# Shaping a nanobody interface on a Campylobacter guanylyltransferase

A proline in a surface loop lies at the centre of this site on the probable molybdenum cofactor guanylyltransferase from Campylobacter. Here a nanobody directed at it is edited in rounds, each starting from the parent sequence, the best design so far. Every structure and every effect on binding comes from computation rather than measurement.

Target sequence: MKQQQSCVVLAGGKSSRMGIDKALMPFKDKASLSAYVTDKLSSIFKEVYISAKNNKFNNAKLNQSIKFIADESNESSPMIALASILHYFNEPVFIQPVDMPFLKPDSIKDMSKLKDDFEIVIACEAERDHVLCGYFSPSVADKARKLAKDGKHKIKELLKICDVVRVELSGDNEGINLNNPDDLKKALSYE

Starting nanobody: QVQLVESGGRLVQTGGSLRLSCAASGDTSRIYAMGWFRQAPGKEREFVAAIIWIGDITYYADSVAGRFTISRDNAKNTVALQMNSLKPEDTAIYYCAAWAAGDDDSSKHYWGQGTQVTVSS

Backbone model:
């Protein structure tokens, strides 16, 4: 079954350990990491969104079909960012961070099979959760807002109170986050 | 503000070589990558190559991989594009680009005025 749903790439947040905005750095054959990731997701999803506090993507060379969602948080809060994103949708939406460029379509397909049976479907590997990589039902937005009002901003807190399932990533390098120069050097050989 | 000035564009024959240079001036302290884009007549500007300062990591478009080499000279804030085995399809205006860190989560991009490369049969 071909996926026809929406996805959101998370491209906001503080500077990486490398002191640069990873979402906008050149990557592989694209002018930006954001372009690399959104181009790959456009082959899977009918509507691809990118999210950050400001629309910083004028020079990122994104496909013109890519849509922007503002992160309405006034602080670094993944909980608030998630809640603000989920308000735009009335069905489960796939979310991933921009610095996870090697996630495979088959892994997304596996997660998609569970999106209607659970409130949250997330990727994991070796017992490590990728808590912002997966399908999120819009129904969890109210729970996320309540947690944020209570000062709980880590997504792990949302996972504790929602109906969650984990899908193991089986491909090499799928779960790599680009956090430092060594990650970038290794990424030269990956697809 | 950052200013980028390209040089080296000219007419060359198919199979020939050419070296482009780009010098950055002004407030260059926050530049973290530089690269090249090109625009052929009637086409959109496309990525060609980039180099990131940290780790000296280089990227190339598939259409130029193996023929073009990007390099830099930190002491002079200059990047060069060595273009070998040139084809008529490489004919374009070549624009230098710079990626600079901004405050907060922003990034600033700068463009040169471009230098014409023409590859004849």
């Amino acid at each position: 079954m071909k996926q026809q749903q929406s996805c959101v790439v998370l491209a906001g947040g503080k500077s990486s350990r490398m002191g640069i905005d990873k979402a906008l750095m050149p990557f592989k054959d694209k002018a930006s990491l954001s372009a690399y990731v959104t181009d790959k997701l456009s082959s899977i999803f009918k509507e691809v969104y990118i999210s950050a506090k400001n629309n910083k993507f004028n020079n990122a060379k994104l496909n013109q079909s890519i849509k922007f969602i503002a992160d309405e948080s006034n602080e670094s809060s993944p909980m608030i960012a998630l809640a603000s994103i989920l308000h735009y949708f009335n069905e489960p939406v796939f979310i991933q961070p921009v610095d996870m460029p090697f996630l495979k379509p088959d892994s997304i397909k596996d997660m998609s099979k569970l999106k209607d049976d659970f409130e949250i479907v997330i990727a994991c590997e070796a017992e490590r959760d990728h808590v912002l990589c997966g399908y999120f039902s819009p129904s969890v937005a109210d729970k996320a807002r309540k947690l944020a009002k209570d000062g709980k901003h880590k997504i792990k807190e949302l996972l504790k109170i929602c109906d969650v399932v984990r899908v193991e990533l089986s491909g090499d390098n799928e779960g790599i986050n680009l956090n430092n120069p060594d990650d970038l050097k290794k990424a030269l050989s990956y697809e | 503000q950052v200013q980028l000035v390209e040089s080296g564009g000219r007419l060359v024959q198919t199979g020939g070589s050419l070296r482009l240079s780009c010098a950055a001036s002004g407030d260059t302290s926050r530049i973290y990558a530089m690269g090249w884009f090109r625009q052929a007549p009637g086409k959109e500007r496309e990525f060609v190559a980039a180099i990131i300062w940290i780790g000296d990591i280089t990227y190339y478009a598939d259409s130029v991989a193996g023929r073009f080499t990007i390099s830099r000279d930190n002491a002079k804030n200059t990047v060069a594009l060595q273009m070998n085995s040139l084809k008529p399809e490489d004919t374009a205006i070549y624009y230098c680009a710079a990626w600079a860190a901004g405050d907060d989560d922003s990034s600033k991009h700068y463009w040169g005025q471009g230098t014409q490369v023409t590859v004849s049969s």

Numbering is sequential along each chain, not by an antibody scheme. Initially, target Pro26 is surrounded by binder Ala33, Ala50, Ile52, Tyr59 and Trp99. The binder's CDR2 loop also reaches a helical target patch comprising Pro181, Leu184, Lys185 and Leu188.

## 1. Position 58

Changing threonine 58 to isoleucine in CDR2 raises predicted affinity, and the replacement is kept. Either residue only grazes target Leu188. Binder His109 gains a hydrogen bond to the backbone of target Leu24, so the benefit may be indirect.

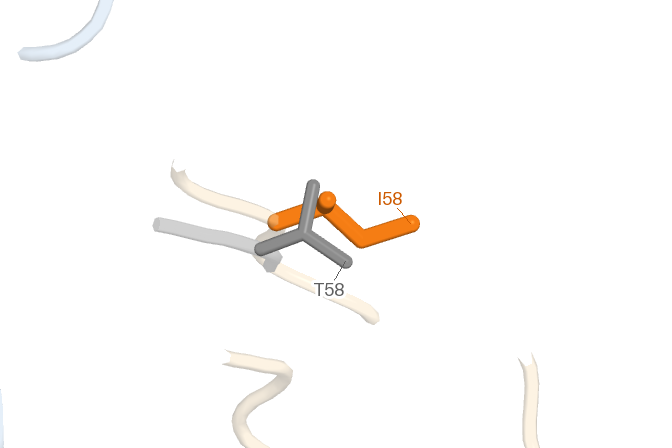
Threonine 58 to isoleucine, with the old side chain gray and the new orange; target residues, blue in other close-ups, are too distant to be drawn. In every panel, a dashed line is a polar contact in that particular model; the text goes by what most predictions agree on, which may be fewer bonds.

## 2. Position 105

With aspartate 105 to histidine in CDR3, predicted binding is much weaker. Both residues lie against target Lys14, but only aspartate offers an opposite charge, whose loss probably explains the result.

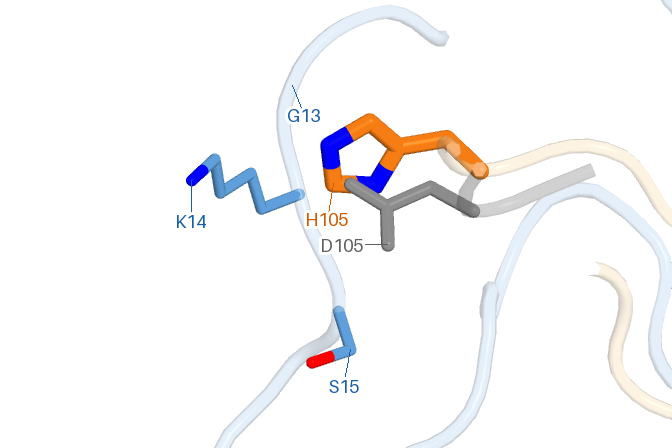
Aspartate 105 to histidine beside target Gly13, Lys14 and Ser15.

## 3. Position 55

Glycine 55 to tyrosine in CDR2 leaves predicted affinity about the same and is not adopted. Glycine scarcely reaches the target, whereas tyrosine meets target Met18, Ile20, Pro181 and Leu184 and hydrogen-bonds to the Met18 backbone. Binder Ile54 loses contact with target Pro181, which may offset these gains.

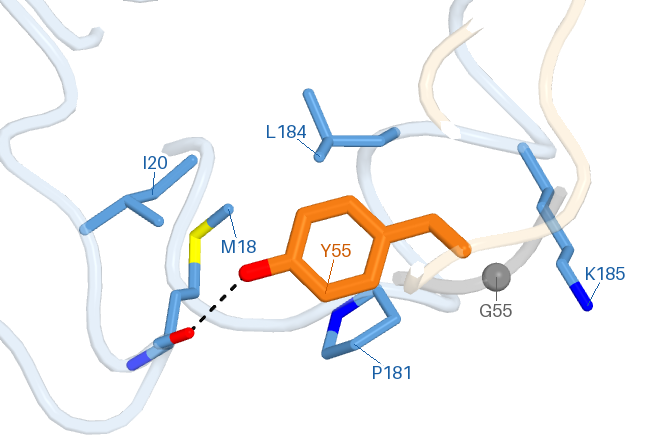
Glycine 55 to tyrosine with target Met18, Ile20, Pro181, Leu184 and Lys185.

## 4. Positions 105 and 107

Together, aspartate 105 to tyrosine and serine 107 to glutamate have a strongly negative predicted effect. The original CDR3 residues touch target Lys14 and Leu24, respectively, but the variant cannot be placed reliably. Losing the charge beside the lysine may again matter, although the replacements cannot be separated.

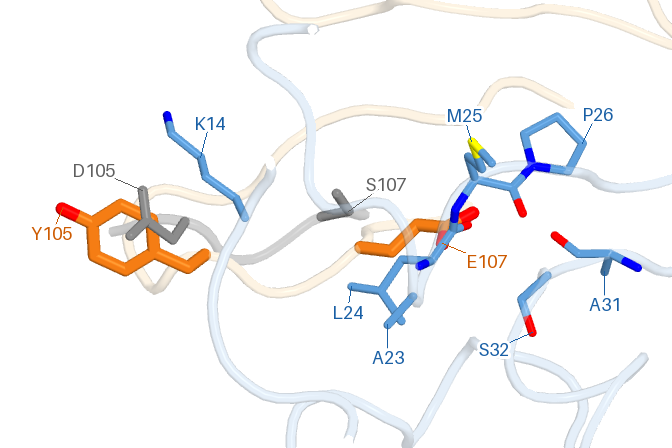
Aspartate 105 to tyrosine and serine 107 to glutamate, overlaid on the earlier pose near target Lys14 and Leu24.

## 5. Positions 58 and 109

Combining isoleucine 58 to threonine with histidine 109 to phenylalanine gives a better predicted binder, which becomes the parent sequence. In CDR3, phenylalanine still rests against target Asn59 but gives up histidine's contact with Ala60 and its hydrogen bonds to the Leu24 and Asn59 backbones. In the binder framework, Phe37 takes over from Trp111 against target Lys61, and Phe47 gains target Lys30 and Ala31.

Because position 58 reverts, Phe109 is the only difference from the start and accounts for the gain over that design. Better framework packing plausibly outweighs the lost hydrogen bonds.

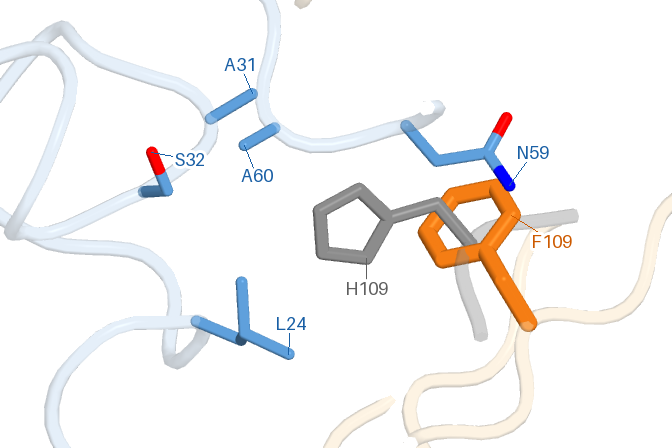
Histidine 109 to phenylalanine near target Leu24, Ala31, Asn59 and Ala60.

## 6. Positions 57 and 59

Isoleucine 57 to threonine with tyrosine 59 to arginine is predicted to impair binding severely. In the parent sequence, Ile57 lies along target Leu184, Lys185 and Leu188, while Tyr59 bridges target Pro26, Phe27, Lys28 and Leu188. No dependable complex emerges, perhaps because the more polar CDR2 pair suits this largely hydrophobic surface poorly.

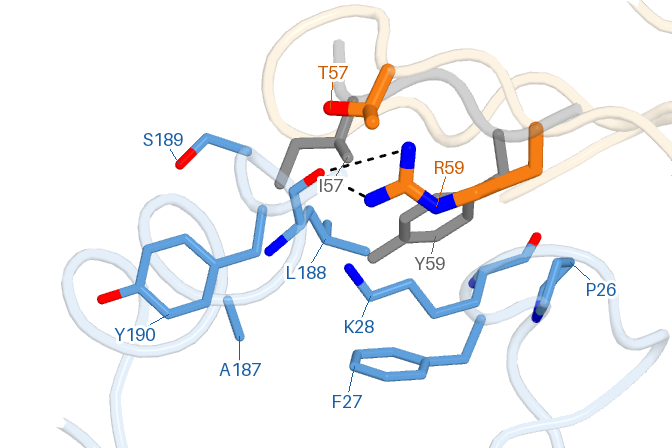
Isoleucine 57 to threonine and tyrosine 59 to arginine near target Pro26, Phe27, Lys28 and Leu188.

## 7. Position 33

Predicted affinity is lower after changing alanine 33 to methionine in CDR1. The longer side chain contacts target Met25 instead of Pro26. Binder Tyr32 shifts from target Met25 to Asp21, and framework contacts rearrange, suggesting that the bulk disturbs the fit around the proline.

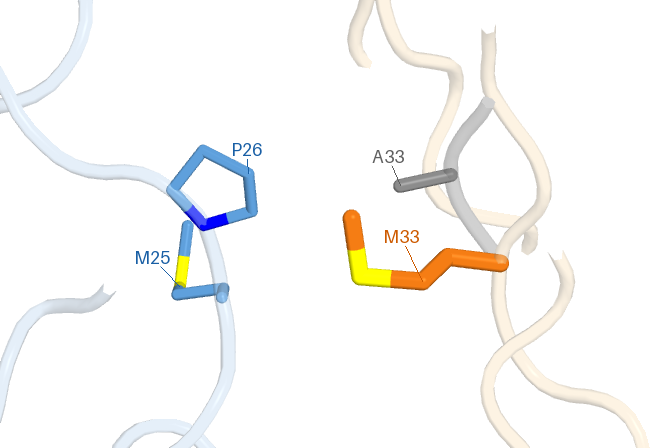
Alanine 33 to methionine beside target Met25 and Pro26.

## 8. Position 54

Isoleucine 54 to leucine in CDR2 yields a poorer predicted binder. Both isomers touch target Met18 and Pro181, and binder Ser107 gains contact with target Leu24, so the contacts do not explain the decline.

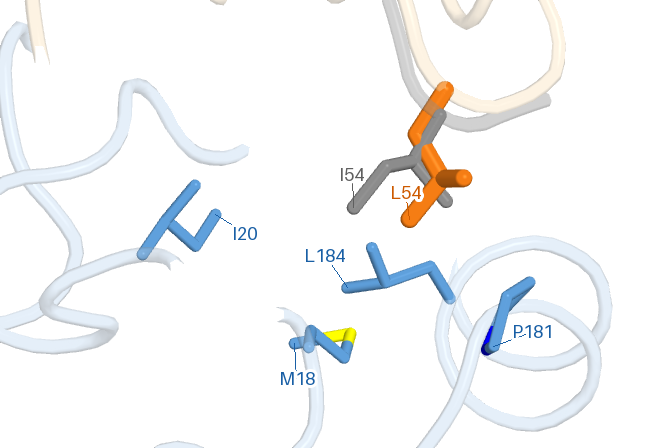
Isoleucine 54 to leucine with target Met18, Ile20, Pro181 and Leu184.

## 9. Position 32

Changing tyrosine 32 to serine in CDR1 makes predicted binding far weaker. Serine keeps contact with target Ile20 and hydrogen-bonds to the Gly19 backbone, but no longer reaches Met25. The new bond apparently cannot replace an aromatic ring spanning hydrophobic side chains.

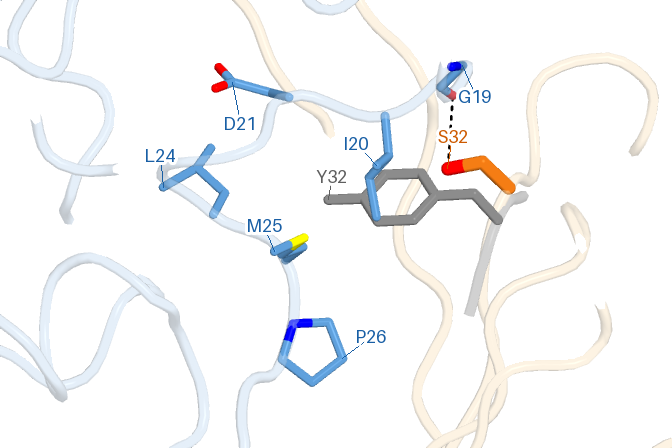
Tyrosine 32 to serine near target Gly19, Ile20 and Met25.

## 10. Positions 55 and 57

For glycine 55 to asparagine with isoleucine 57 to valine, predicted affinity is much lower. The variant has no trustworthy modelled position. Shorter valine may cover target Leu184, Lys185 and Leu188 less well, or asparagine may alter the CDR2 turn; neither is tested alone.

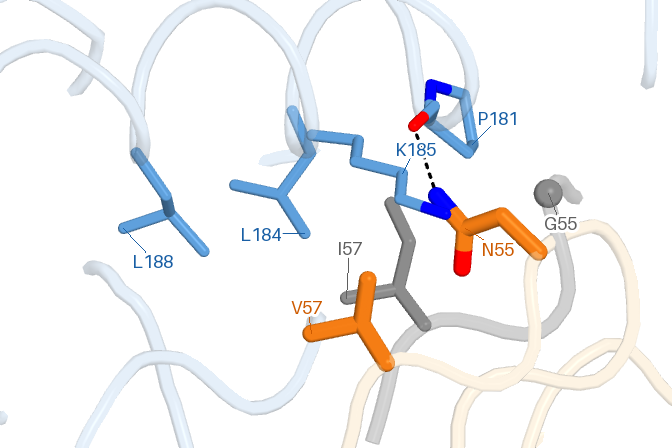
Glycine 55 to asparagine and isoleucine 57 to valine by target Pro181, Leu184, Lys185 and Leu188.

## 11. Position 50

The predicted effect of alanine 50 to phenylalanine in CDR2 is strongly negative. The ring retains target Pro26 and adds Phe27 and Leu188, but binder Phe37 loses target Lys61, and binder Phe47 loses target Lys30 and Ala31. Bulk here seems to push the framework away.

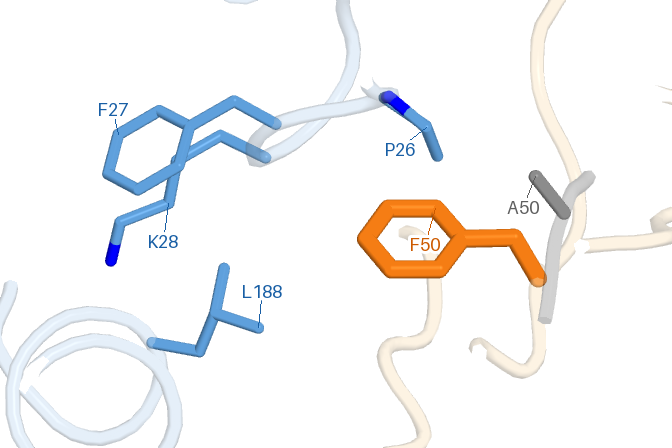
Alanine 50 to phenylalanine with target Pro26, Phe27, Lys28 and Leu188.

## 12. Position 54

Isoleucine 54 to proline produces a far poorer predicted binder, with no reliable arrangement on the target. Proline restricts the backbone and lacks an amide hydrogen, so it may distort the loop that meets target Met18 and Pro181.

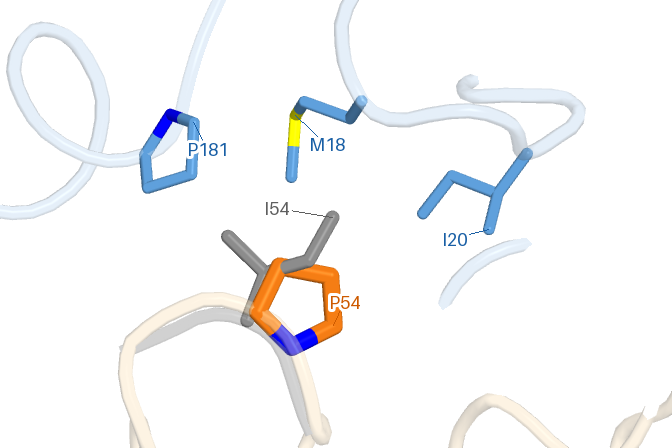
Isoleucine 54 to proline near target Met18, Ile20 and Pro181.

## 13. Position 52

Predicted binding is essentially unchanged by isoleucine 52 to phenylalanine in CDR2, and the parent sequence stands. The ring extends contact from target Pro26 to Ile20, Met25 and Leu184. There appears to be room for a larger hydrophobic residue, but filling it brings no clear advantage.

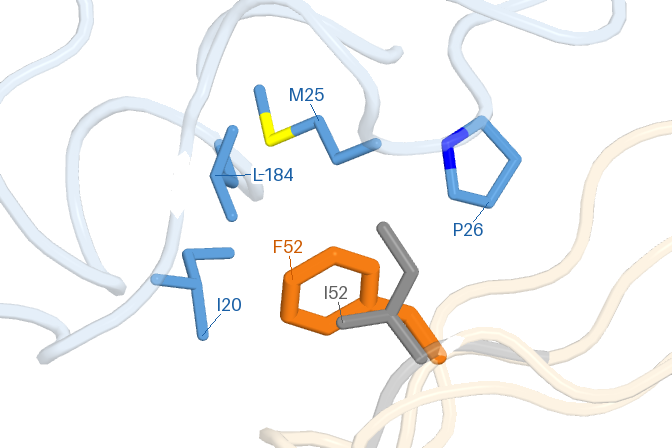
Isoleucine 52 to phenylalanine among target Ile20, Met25, Pro26 and Leu184.

## 14. Position 109

Phenylalanine 109 to tryptophan sharply lowers predicted affinity. Phenylalanine sits against target Asn59, whereas the variant's placement is uncertain. The larger indole may exceed a space that accommodates histidine or phenylalanine.

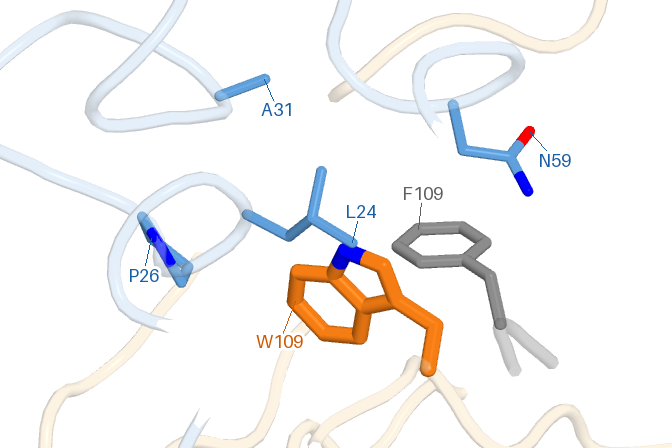
Phenylalanine 109 to tryptophan near target Leu24, Pro26, Ala31 and Asn59.

## 15. Positions 55 and 59

Pairing glycine 55 to arginine with tyrosine 59 to aspartate is predicted to impair binding greatly, leaving no credible complex. Aspartate removes the ring beside target Pro26 and Phe27, while arginine may bring like charge near target Lys185. Either could contribute.

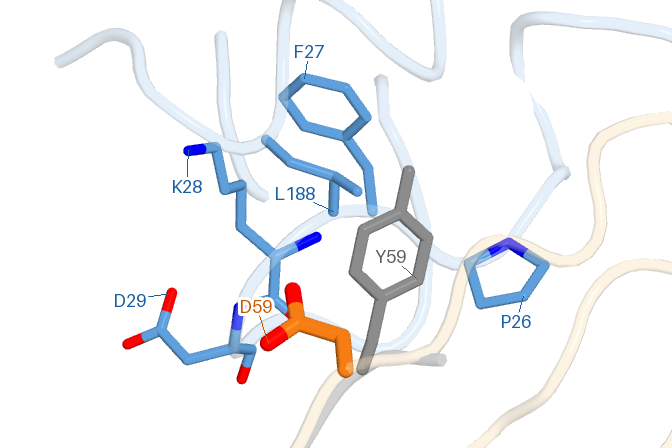
Tyrosine 59 to aspartate, overlaid on the earlier pose near target Pro26, Phe27, Lys28, Asp29 and Leu188.

## 16. Positions 59 and 99

Predicted binding is far weaker with tyrosine 59 to valine and tryptophan 99 to phenylalanine. Both original rings flank target Pro26, and Trp99 in CDR3 also hydrogen-bonds to the target backbone. The variant cannot be positioned with confidence, possibly because both side chains shrink and phenylalanine lacks the indole's hydrogen-bond donor.

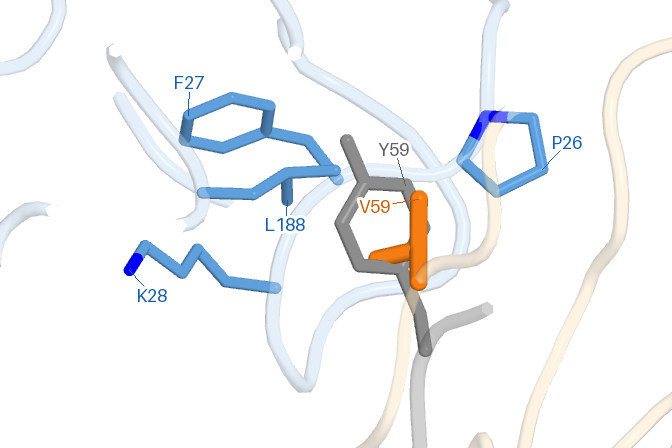
Tyrosine 59 to valine with target Pro26, Phe27, Lys28 and Leu188.

## 17. Position 102

Glycine 102 to leucine in CDR3 is predicted to improve binding and is carried forward. Neither residue touches the target consistently. Elsewhere, binder Ser107 gains a hydrogen bond to target Asp21, while binder Phe47 and Asp62 gain packing against target Pro26 and Asp29, respectively. Leucine may act indirectly by restricting the loop's flexibility.

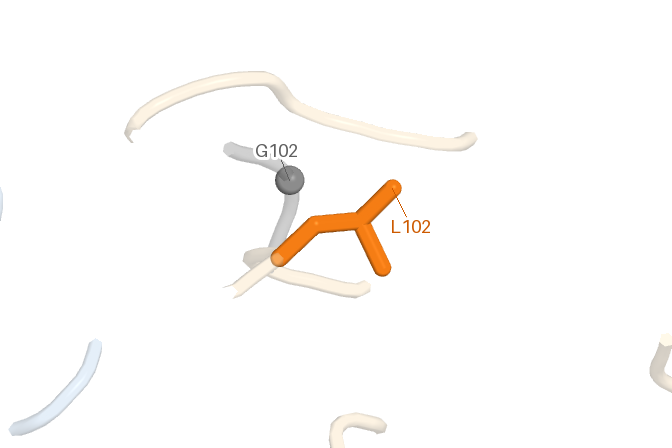
Glycine 102 to leucine, with no target residue near enough to be drawn.

## What the target favors

The best design comes from round 17 and carries histidine 109 to phenylalanine and glycine 102 to leucine. Its predicted binding is far stronger than that of the start, and its interface is modelled with confidence.

Final nanobody: QVQLVESGGRLVQTGGSLRLSCAASGDTSRIYAMGWFRQAPGKEREFVAAIIWIGDITYYADSVAGRFTISRDNAKNTVALQMNSLKPEDTAIYYCAAWAALDDDSSKFYWGQGTQVTVSS

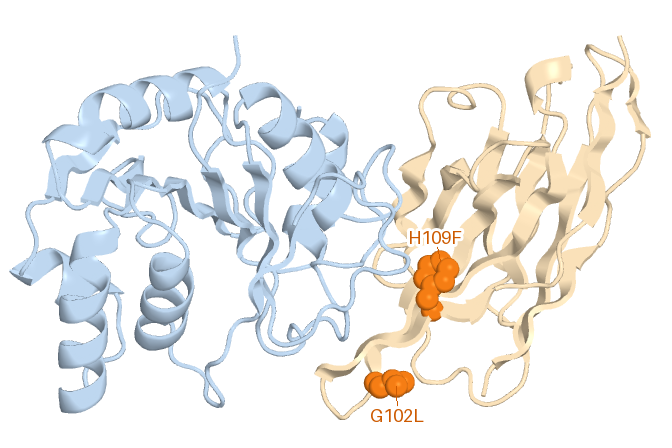
The final complex, with the target pale blue, the binder pale orange and side chains that differ from the start as orange spheres.

The predictions favor a close hydrophobic enclosure of target Pro26: small alanines at binder positions 33 and 50, isoleucine or phenylalanine at 52, and probably aromatic Tyr59 and Trp99. Around this core, they favor binder Tyr32 across target Ile20 and Met25, binder Ile54 against target Met18 and Pro181, and binder Ile57 along the helix. The evidence for positions 57, 59 and 99 comes only from paired replacements.

In CDR3, the predicted preferences are leucine at 102, aspartate at 105 beside target Lys14, and phenylalanine at 109. Changes to avoid are bulk at 33 or 50, serine at 32, leucine or proline at 54, tryptophan at 109 and loss of the charge at 105. Added contacts alone do not ensure stronger predicted binding, particularly when they displace existing ones.